The target is an RNA-binding protein from Bacillota: MVDLEKTLYDLCCPLVEDDKSLSVKTMTSTNDNEILLYVYAASEDVARLIGRNGSMAASLRQMMSVAARDEKKRVSVKFEAY

The starting nanobody (VHH), numbered sequentially along its chain: QVQLQESGGGLVQPGGSLRLSCAASGFTFSKALISWVRQAPGEGREWVSTIVVRTDRTFYADSVKGRFTIARDNVKNTLYLLMDSLKSDDTAVYYCARLVPARQGMAYWGQGTQVTVSS

Predicted starting complex, target first:
Amino acid sequence: MVDLEKTLYDLCCPLVEDDKSLSVKTMTSTNDNEILLYVYAASEDVARLIGRNGSMAASLRQMMSVAARDEKKRVSVKFEAY
Amino acid sequence: QVQLQESGGGLVQPGGSLRLSCAASGFTFSKALISWVRQAPGEGREWVSTIVVRTDRTFYADSVKGRFTIARDNVKNTLYLLMDSLKSDDTAVYYCARLVPARQGMAYWGQGTQVTVSS
């Protein structure tokens, strides 16, 4: 079983400036076919994780989809600033 | 300035093997997130593999899982893609790309190296 929180944390870490504020949590989803992950970071680092036109977020979501294939659920990634 | 230089491509028969290299400079390699991406003629770019260099955590697209291995050498600041059991569908230009923190958008890319799998 892949630890999706740690996986997403490890992906985000090299992309942020303040990794001490970086946190990843699994949240309750209203859709039982969904795993919902929230990435919390400093405001400027949320912008870095989303990227221009959402391009970095799209890359992160693609890698998480591959990492979570055996879970047989859709993985959703959301970003929140402190 | 970030620089990435791919090499090691060539013509191989189906079932053959190749090792691609990506020489990197201009950034802290040990803290990077680096990918291999390929583009076949007339197609869009397809993600192949990613490594979190600091932790050695690796990711592979389903199309290459079990056949390709991403690896790195932190002393030489070089990323490798070891390709085994090559198929004609693997024919493409292969690029290494550093995924960029938000400053400049998406990624820095090299010039690419051609891999051709044909009998």

All structures here are predictions, and every effect on binding is computed from them rather than measured.

The first candidate is p.Pro101Gly, in the nanobody's CDR3, where the proline rests against target Arg48. Computed binding goes up, making this the incumbent. Gly101 only grazes target Leu15 and Arg48, but binder Leu33 gains contact with target Pro14. A more flexible CDR3 may let CDR1 settle onto that nonpolar patch.

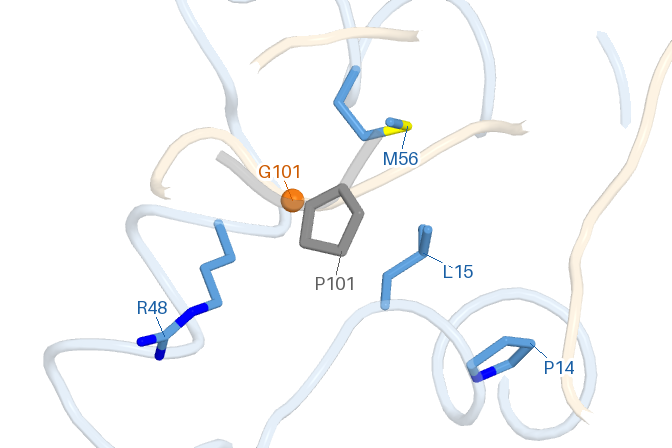
p.Pro101Gly near target Pro14, Leu15 and Arg48, with the old residue gray, the new one orange and the target blue. These views use one predicted model apiece and draw its polar contacts as dashes; the description keeps to bonds found in a majority of the models.

Next is p.Arg57Ser + p.Phe59Tyr + p.Met106Pro. In CDR2, Arg57 hydrogen-bonds to target Thr7, and Phe59 sits among target Thr7, Leu11, Met63 and Ala67. In CDR3, Met106 brushes target Ser55 and Met56. Predicted affinity is far lower, and no reliable complex emerges to show which mutation is responsible.

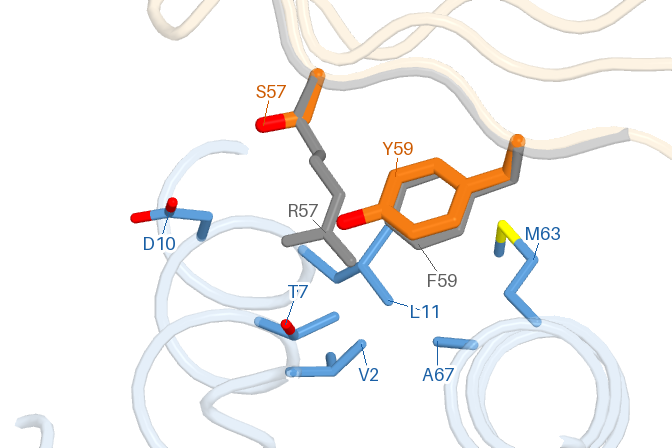
p.Arg57Ser + p.Phe59Tyr overlaid on the earlier pose, near target Thr7, Leu11 and Met63.

With p.Leu33Ile + p.Gly101Asp, the residues replaced are the CDR1 leucine lying against target Pro14 and Leu15 and the glycine near target Arg48. Computed binding goes down sharply. The pose is uncertain, but a β-branched isoleucine might fit the patch poorly, or aspartate might restrict the loop.

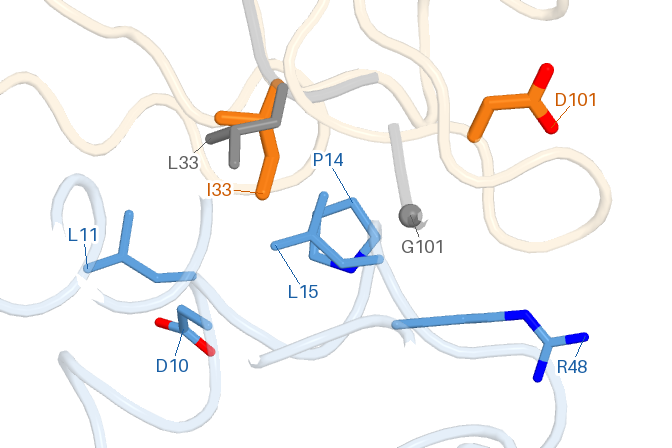
p.Leu33Ile + p.Gly101Asp overlaid on the earlier pose, near target Pro14, Leu15 and Arg48.

In p.Leu33Ile + p.Thr55Ile + p.Arg103Leu, the same leucine changes along with CDR2 Thr55 and CDR3 Arg103, which lightly touch target Asp10 and Arg48, respectively. Predicted affinity is much lower, with no dependable pose. Suspicion falls on the shared p.Leu33Ile, although neither candidate isolates it.

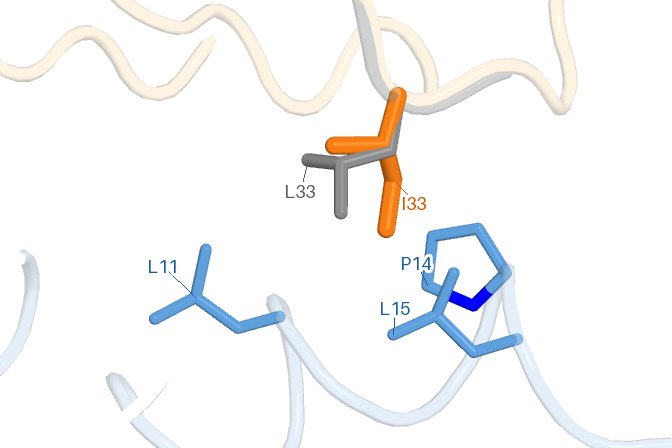
p.Leu33Ile overlaid on the earlier pose, beside target Leu11, Pro14 and Leu15.

On its own, p.Arg57Ser replaces the arginine that lies along target Thr7 and hydrogen-bonds to it. Computed binding goes down steeply, and the nanobody cannot be placed with confidence. Serine is probably too short to keep a contact that matters in this background.

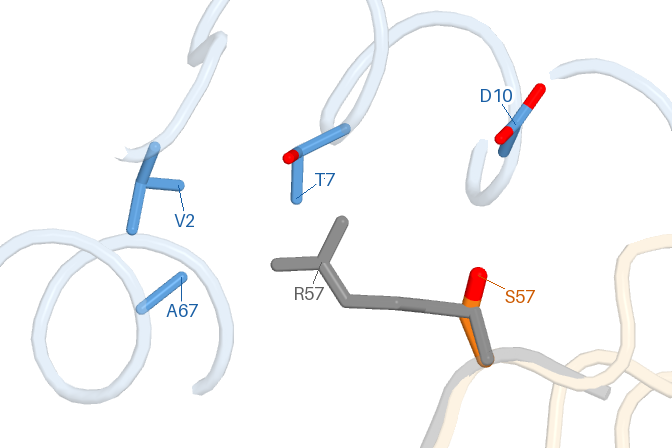
p.Arg57Ser overlaid on the earlier pose, near target Thr7 and Asp10.

The candidate p.Arg57Ser + p.Phe59Tyr + p.Ala102Ser changes the CDR2 pair around target Thr7, plus a CDR3 alanine skimming target Ala47, Arg48 and Gly51. Predicted affinity is far lower. Binder Ser57 merely grazes target Asp10, and Tyr59 keeps target Thr7 and Leu11 but loses Met63 and Ala67. Binder Val52 also comes off target Leu11. In CDR3, Ser102 adds a light touch on target Arg52, and Arg103 gains a backbone hydrogen bond to it. These gains apparently cannot offset the loosened CDR2, where tyrosine's hydroxyl may suit the greasy surroundings poorly.

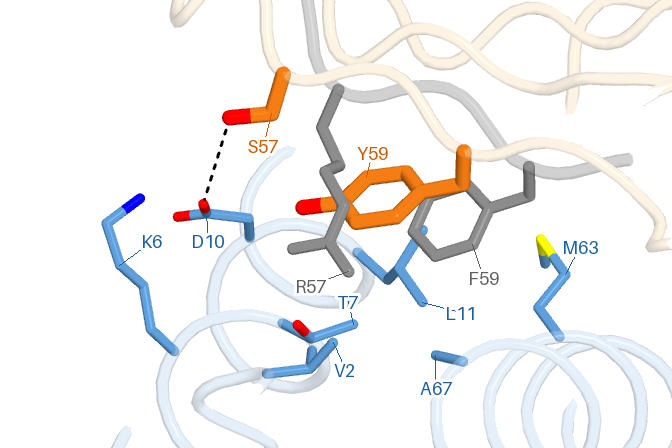
p.Arg57Ser + p.Phe59Tyr with target Thr7, Asp10, Leu11, Met63 and Ala67.

Then comes p.Lys31Trp + p.Ala32Met + p.Phe59Met, affecting two CDR1 residues at the edge of target Pro14 and the ring that spans target Leu11 and Met63. Computed binding goes down a long way, leaving no trustworthy structure. Crowding in CDR1 and loss of the rigid aromatic ring are both plausible causes.

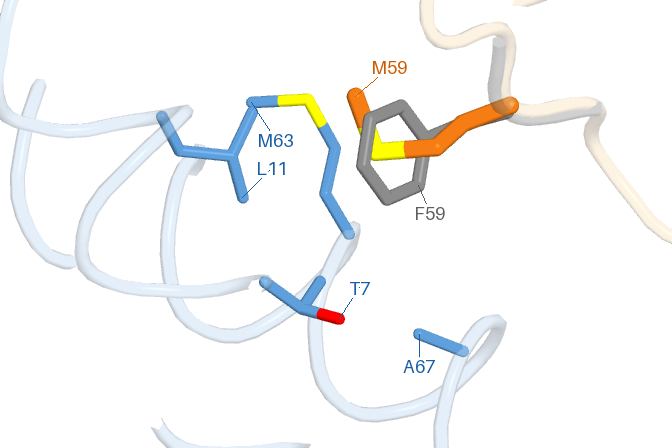
p.Phe59Met overlaid on the earlier pose, among target Thr7, Leu11, Met63 and Ala67.

In p.Asp56Gly + p.Ala102Ser, the CDR2 aspartate has no consistent target contact, while the alanine skims target Ala47, Arg48 and Gly51. Predicted affinity is higher, and both mutations join the incumbent. Ser102 keeps the same light contacts, and binder Leu33 now also reaches target Leu11. Glycine may ease the CDR2 turn, but the credit cannot be divided between the two.

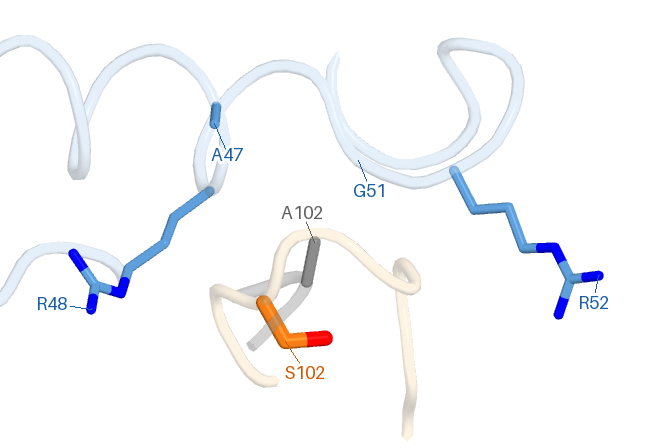
p.Ala102Ser beside target Ala47, Arg48, Gly51 and Arg52.

The mutation p.Gly105Asn replaces a CDR3 glycine in glancing contact with target Gly51, Arg52 and Ser55. Computed binding goes up, so it is carried forward. Asn105 has no steady partner on the target, and the contacts do not explain the gain.

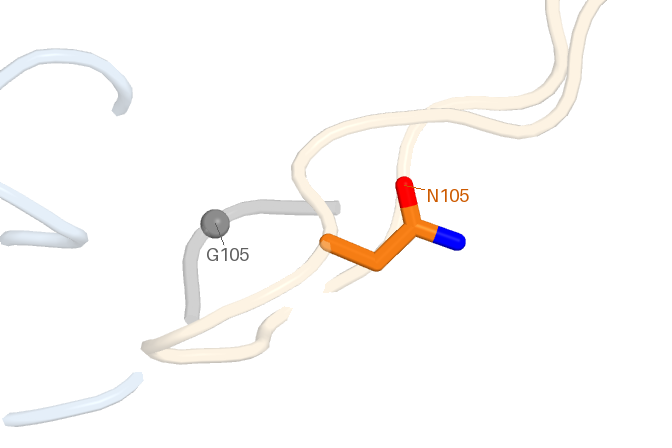
p.Gly105Asn with the old binder overlaid on the new pose and no target residue close enough to draw.

Next, p.Arg57Ser + p.Met106Gly shortens the arginine bonded to target Thr7 and removes the methionine side chain, which now rests on target Ser55 and Met56. The result is much lower predicted affinity and an unresolved pose. Giving up support in both CDR2 and CDR3 may be more than this incumbent can absorb.

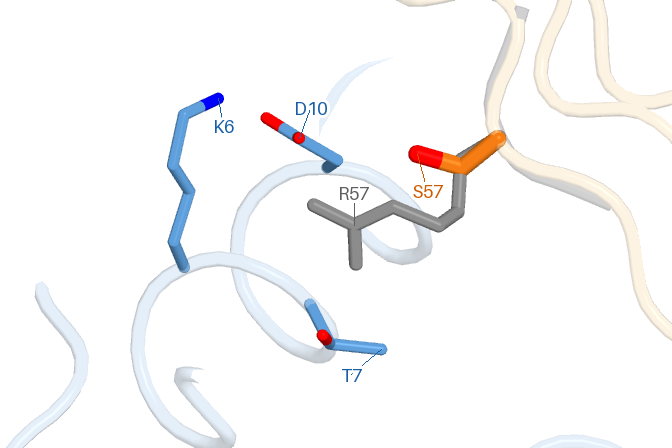
p.Arg57Ser overlaid on the earlier pose, near target Lys6, Thr7 and Asp10.

The candidate p.Ile34Met + p.Asn105Gly + p.Met106Gly takes the same methionine off target Ser55 and Met56 and changes two residues without steady target contacts, CDR1 Ile34 and CDR3 Asn105. Computed binding is essentially unchanged, and the incumbent stays. Met34 has no regular target partner, Gly105 brushes target Gly51, Arg52 and Ser55, and Gly106 grazes target Met56. Binder Arg103 gains a backbone hydrogen bond to target Arg52, while binder Arg57 loses its packing against target Thr7, so gains and losses may cancel.

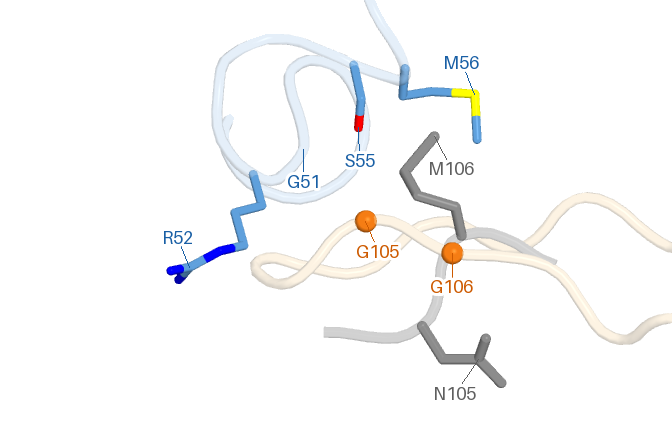
p.Asn105Gly + p.Met106Gly near target Gly51, Arg52, Ser55 and Met56.

Taken alone, p.Met106Gly removes just the side chain lying on target Ser55 and Met56. Computed binding goes down heavily, with no convincing pose. This suggests that p.Ile34Met, p.Asn105Gly or both compensate for the missing methionine in the previous candidate.

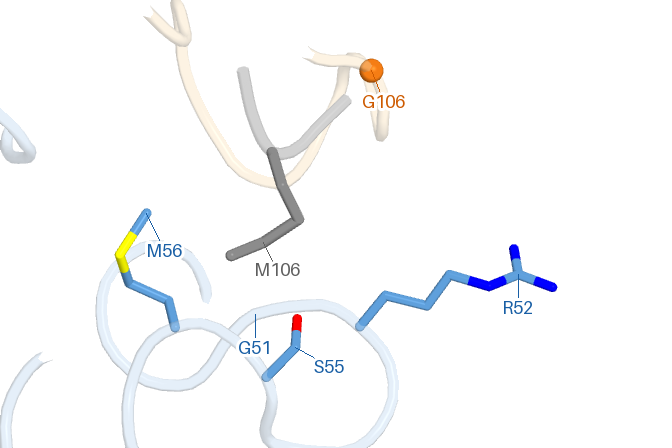
p.Met106Gly overlaid on the earlier pose, beside target Ser55 and Met56.

The combination p.Arg57Ser + p.Phe59Tyr + p.Met106Pro returns on the current incumbent, replacing residues that engage target Thr7, the Leu11/Met63 patch and Ser55/Met56. Predicted affinity is again far lower. Ser57 has no lasting contact, Tyr59 loses target Met63, and Pro106 only skims target Ser55 and Met56. Binder Leu33 also leaves target Leu11, and binder Lys65 approaches the likewise positive target Arg69. Weaker hydrophobic packing is a likely contributor.

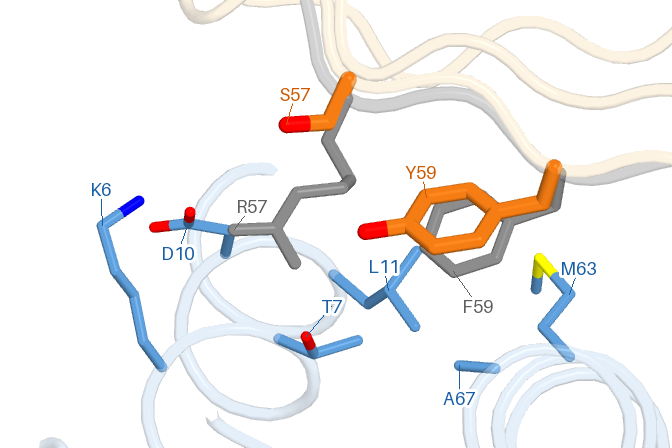
p.Arg57Ser + p.Phe59Tyr among target Thr7, Leu11, Met63 and Ala67.

With p.Arg57Gln, a neutral amide replaces the arginine bonded to target Thr7. Computed binding goes down greatly. The nanobody shifts, leaving Gln57 faintly touching target Val66, so glutamine seems unable to hold the original arrangement here despite its ability to hydrogen-bond.

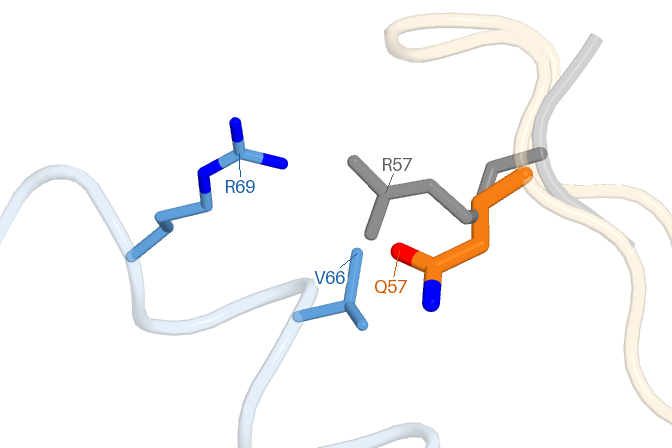
p.Arg57Gln near target Val66 and Arg69, with the old binder overlaid on the new pose.

In p.Ile34Met + p.Arg57Ser + p.Met106Gly, the noncontacting isoleucine changes together with the arginine on target Thr7 and the methionine on target Ser55 and Met56. Predicted affinity is higher, and this becomes the incumbent. Neither Met34 nor Ser57 steadily touches the target, and Gly106 only grazes target Met56. The same parent fares far worse with just p.Arg57Ser + p.Met106Gly, so p.Ile34Met makes the difference. Position 34 usually points into a nanobody's core, and methionine may adjust how the loops sit, although the contacts do not establish this.

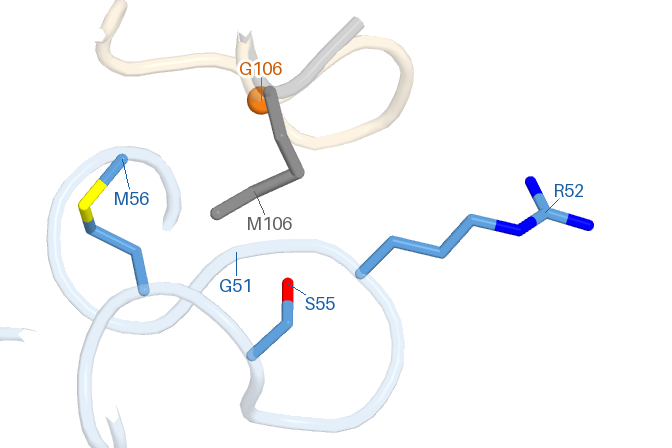
p.Met106Gly near target Gly51, Arg52, Ser55 and Met56.

The candidate p.Ala32Ser + p.Val52Ile + p.Arg103Pro spans all three CDRs. Ala32 brushes target Pro14, Val52 sits against target Asp10 and Leu11, and Arg103 now forms a salt bridge with target Glu44 while resting on target Ala47. Computed binding goes down sharply, and the pose is unreliable. Proline cannot keep the salt bridge and may distort CDR3, but the other mutations could contribute too.

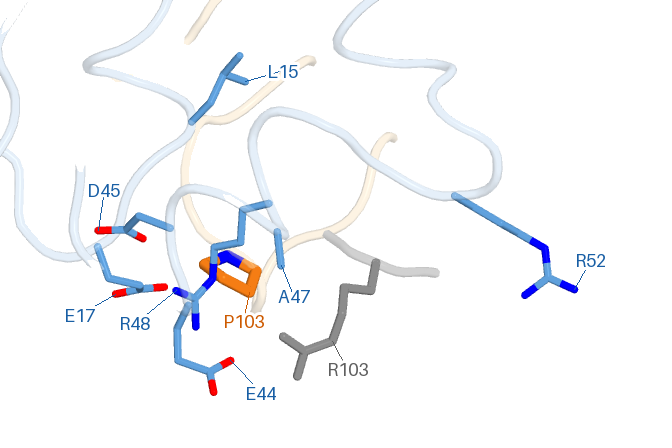
p.Arg103Pro overlaid on the earlier pose, near target Glu44, Ala47 and Arg48.

The mutation p.Leu99Ile alters a CDR3 leucine in light contact with target Leu15, Met56 and Met63. Predicted affinity is lower, so leucine stays. Ile99 presses more firmly on target Met56 but loses the others, suggesting that leucine's shape spans this surface better.

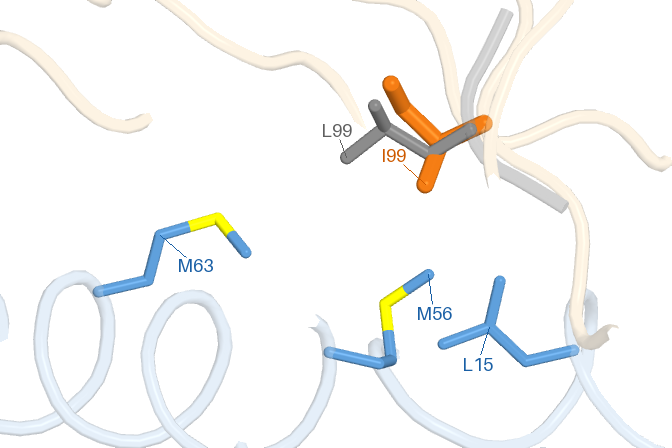
p.Leu99Ile among target Leu15, Met56 and Met63.

The best design overall carries p.Ile34Met + p.Asp56Gly + p.Arg57Ser + p.Pro101Gly + p.Ala102Ser + p.Gly105Asn + p.Met106Gly. Its predicted affinity is far higher than that of the starting nanobody, and its interface is modelled with confidence.

Its sequence is: QVQLQESGGGLVQPGGSLRLSCAASGFTFSKALMSWVRQAPGEGREWVSTIVVRTGSTFYADSVKGRFTIARDNVKNTLYLLMDSLKSDDTAVYYCARLVGSRQNGAYWGQGTQVTVSS

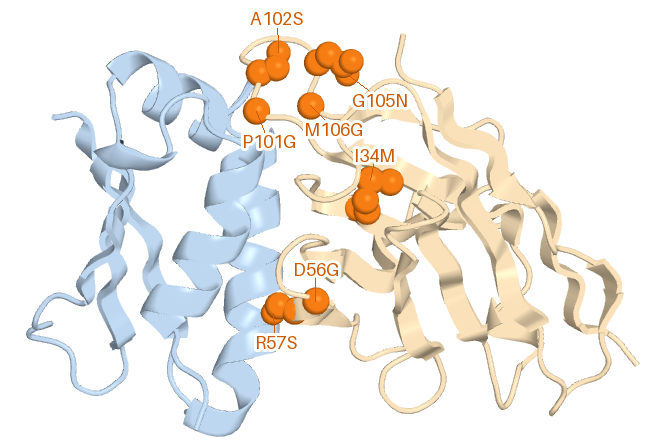
The final complex, with the target pale blue, the binder pale orange and side chains that differ from the start as orange spheres.

For this target, the predictions favor a binder that covers its nonpolar helical surface with closely fitting side chains. Binder Leu33 covers target Leu11, Pro14 and Leu15, while binder Phe59 spans target Thr7, Leu11, Met63 and Ala67. Framework Trp47 lies on target Gln62, Met63 and Val66. Small CDR2 residues fill in, with Thr50 on target Met63, Val52 on target Asp10 and Leu11, and Thr55 on target Asp10. Complementary charges complete the interface, pairing binder Asp62 with target Arg69 and binder Arg103 with target Glu44.

Elsewhere in the binder, the predictions favor Gly101, Asn105, the Gly56/Ser102 pair and Met34, none of which makes much direct contact. They argue against shortening Arg57 or Met106 unless Met34 is present, and against isoleucine at 99. Isoleucine at 33, tyrosine or methionine at 59, and leucine or proline at 103 also look best avoided, though that evidence comes only from combined mutations.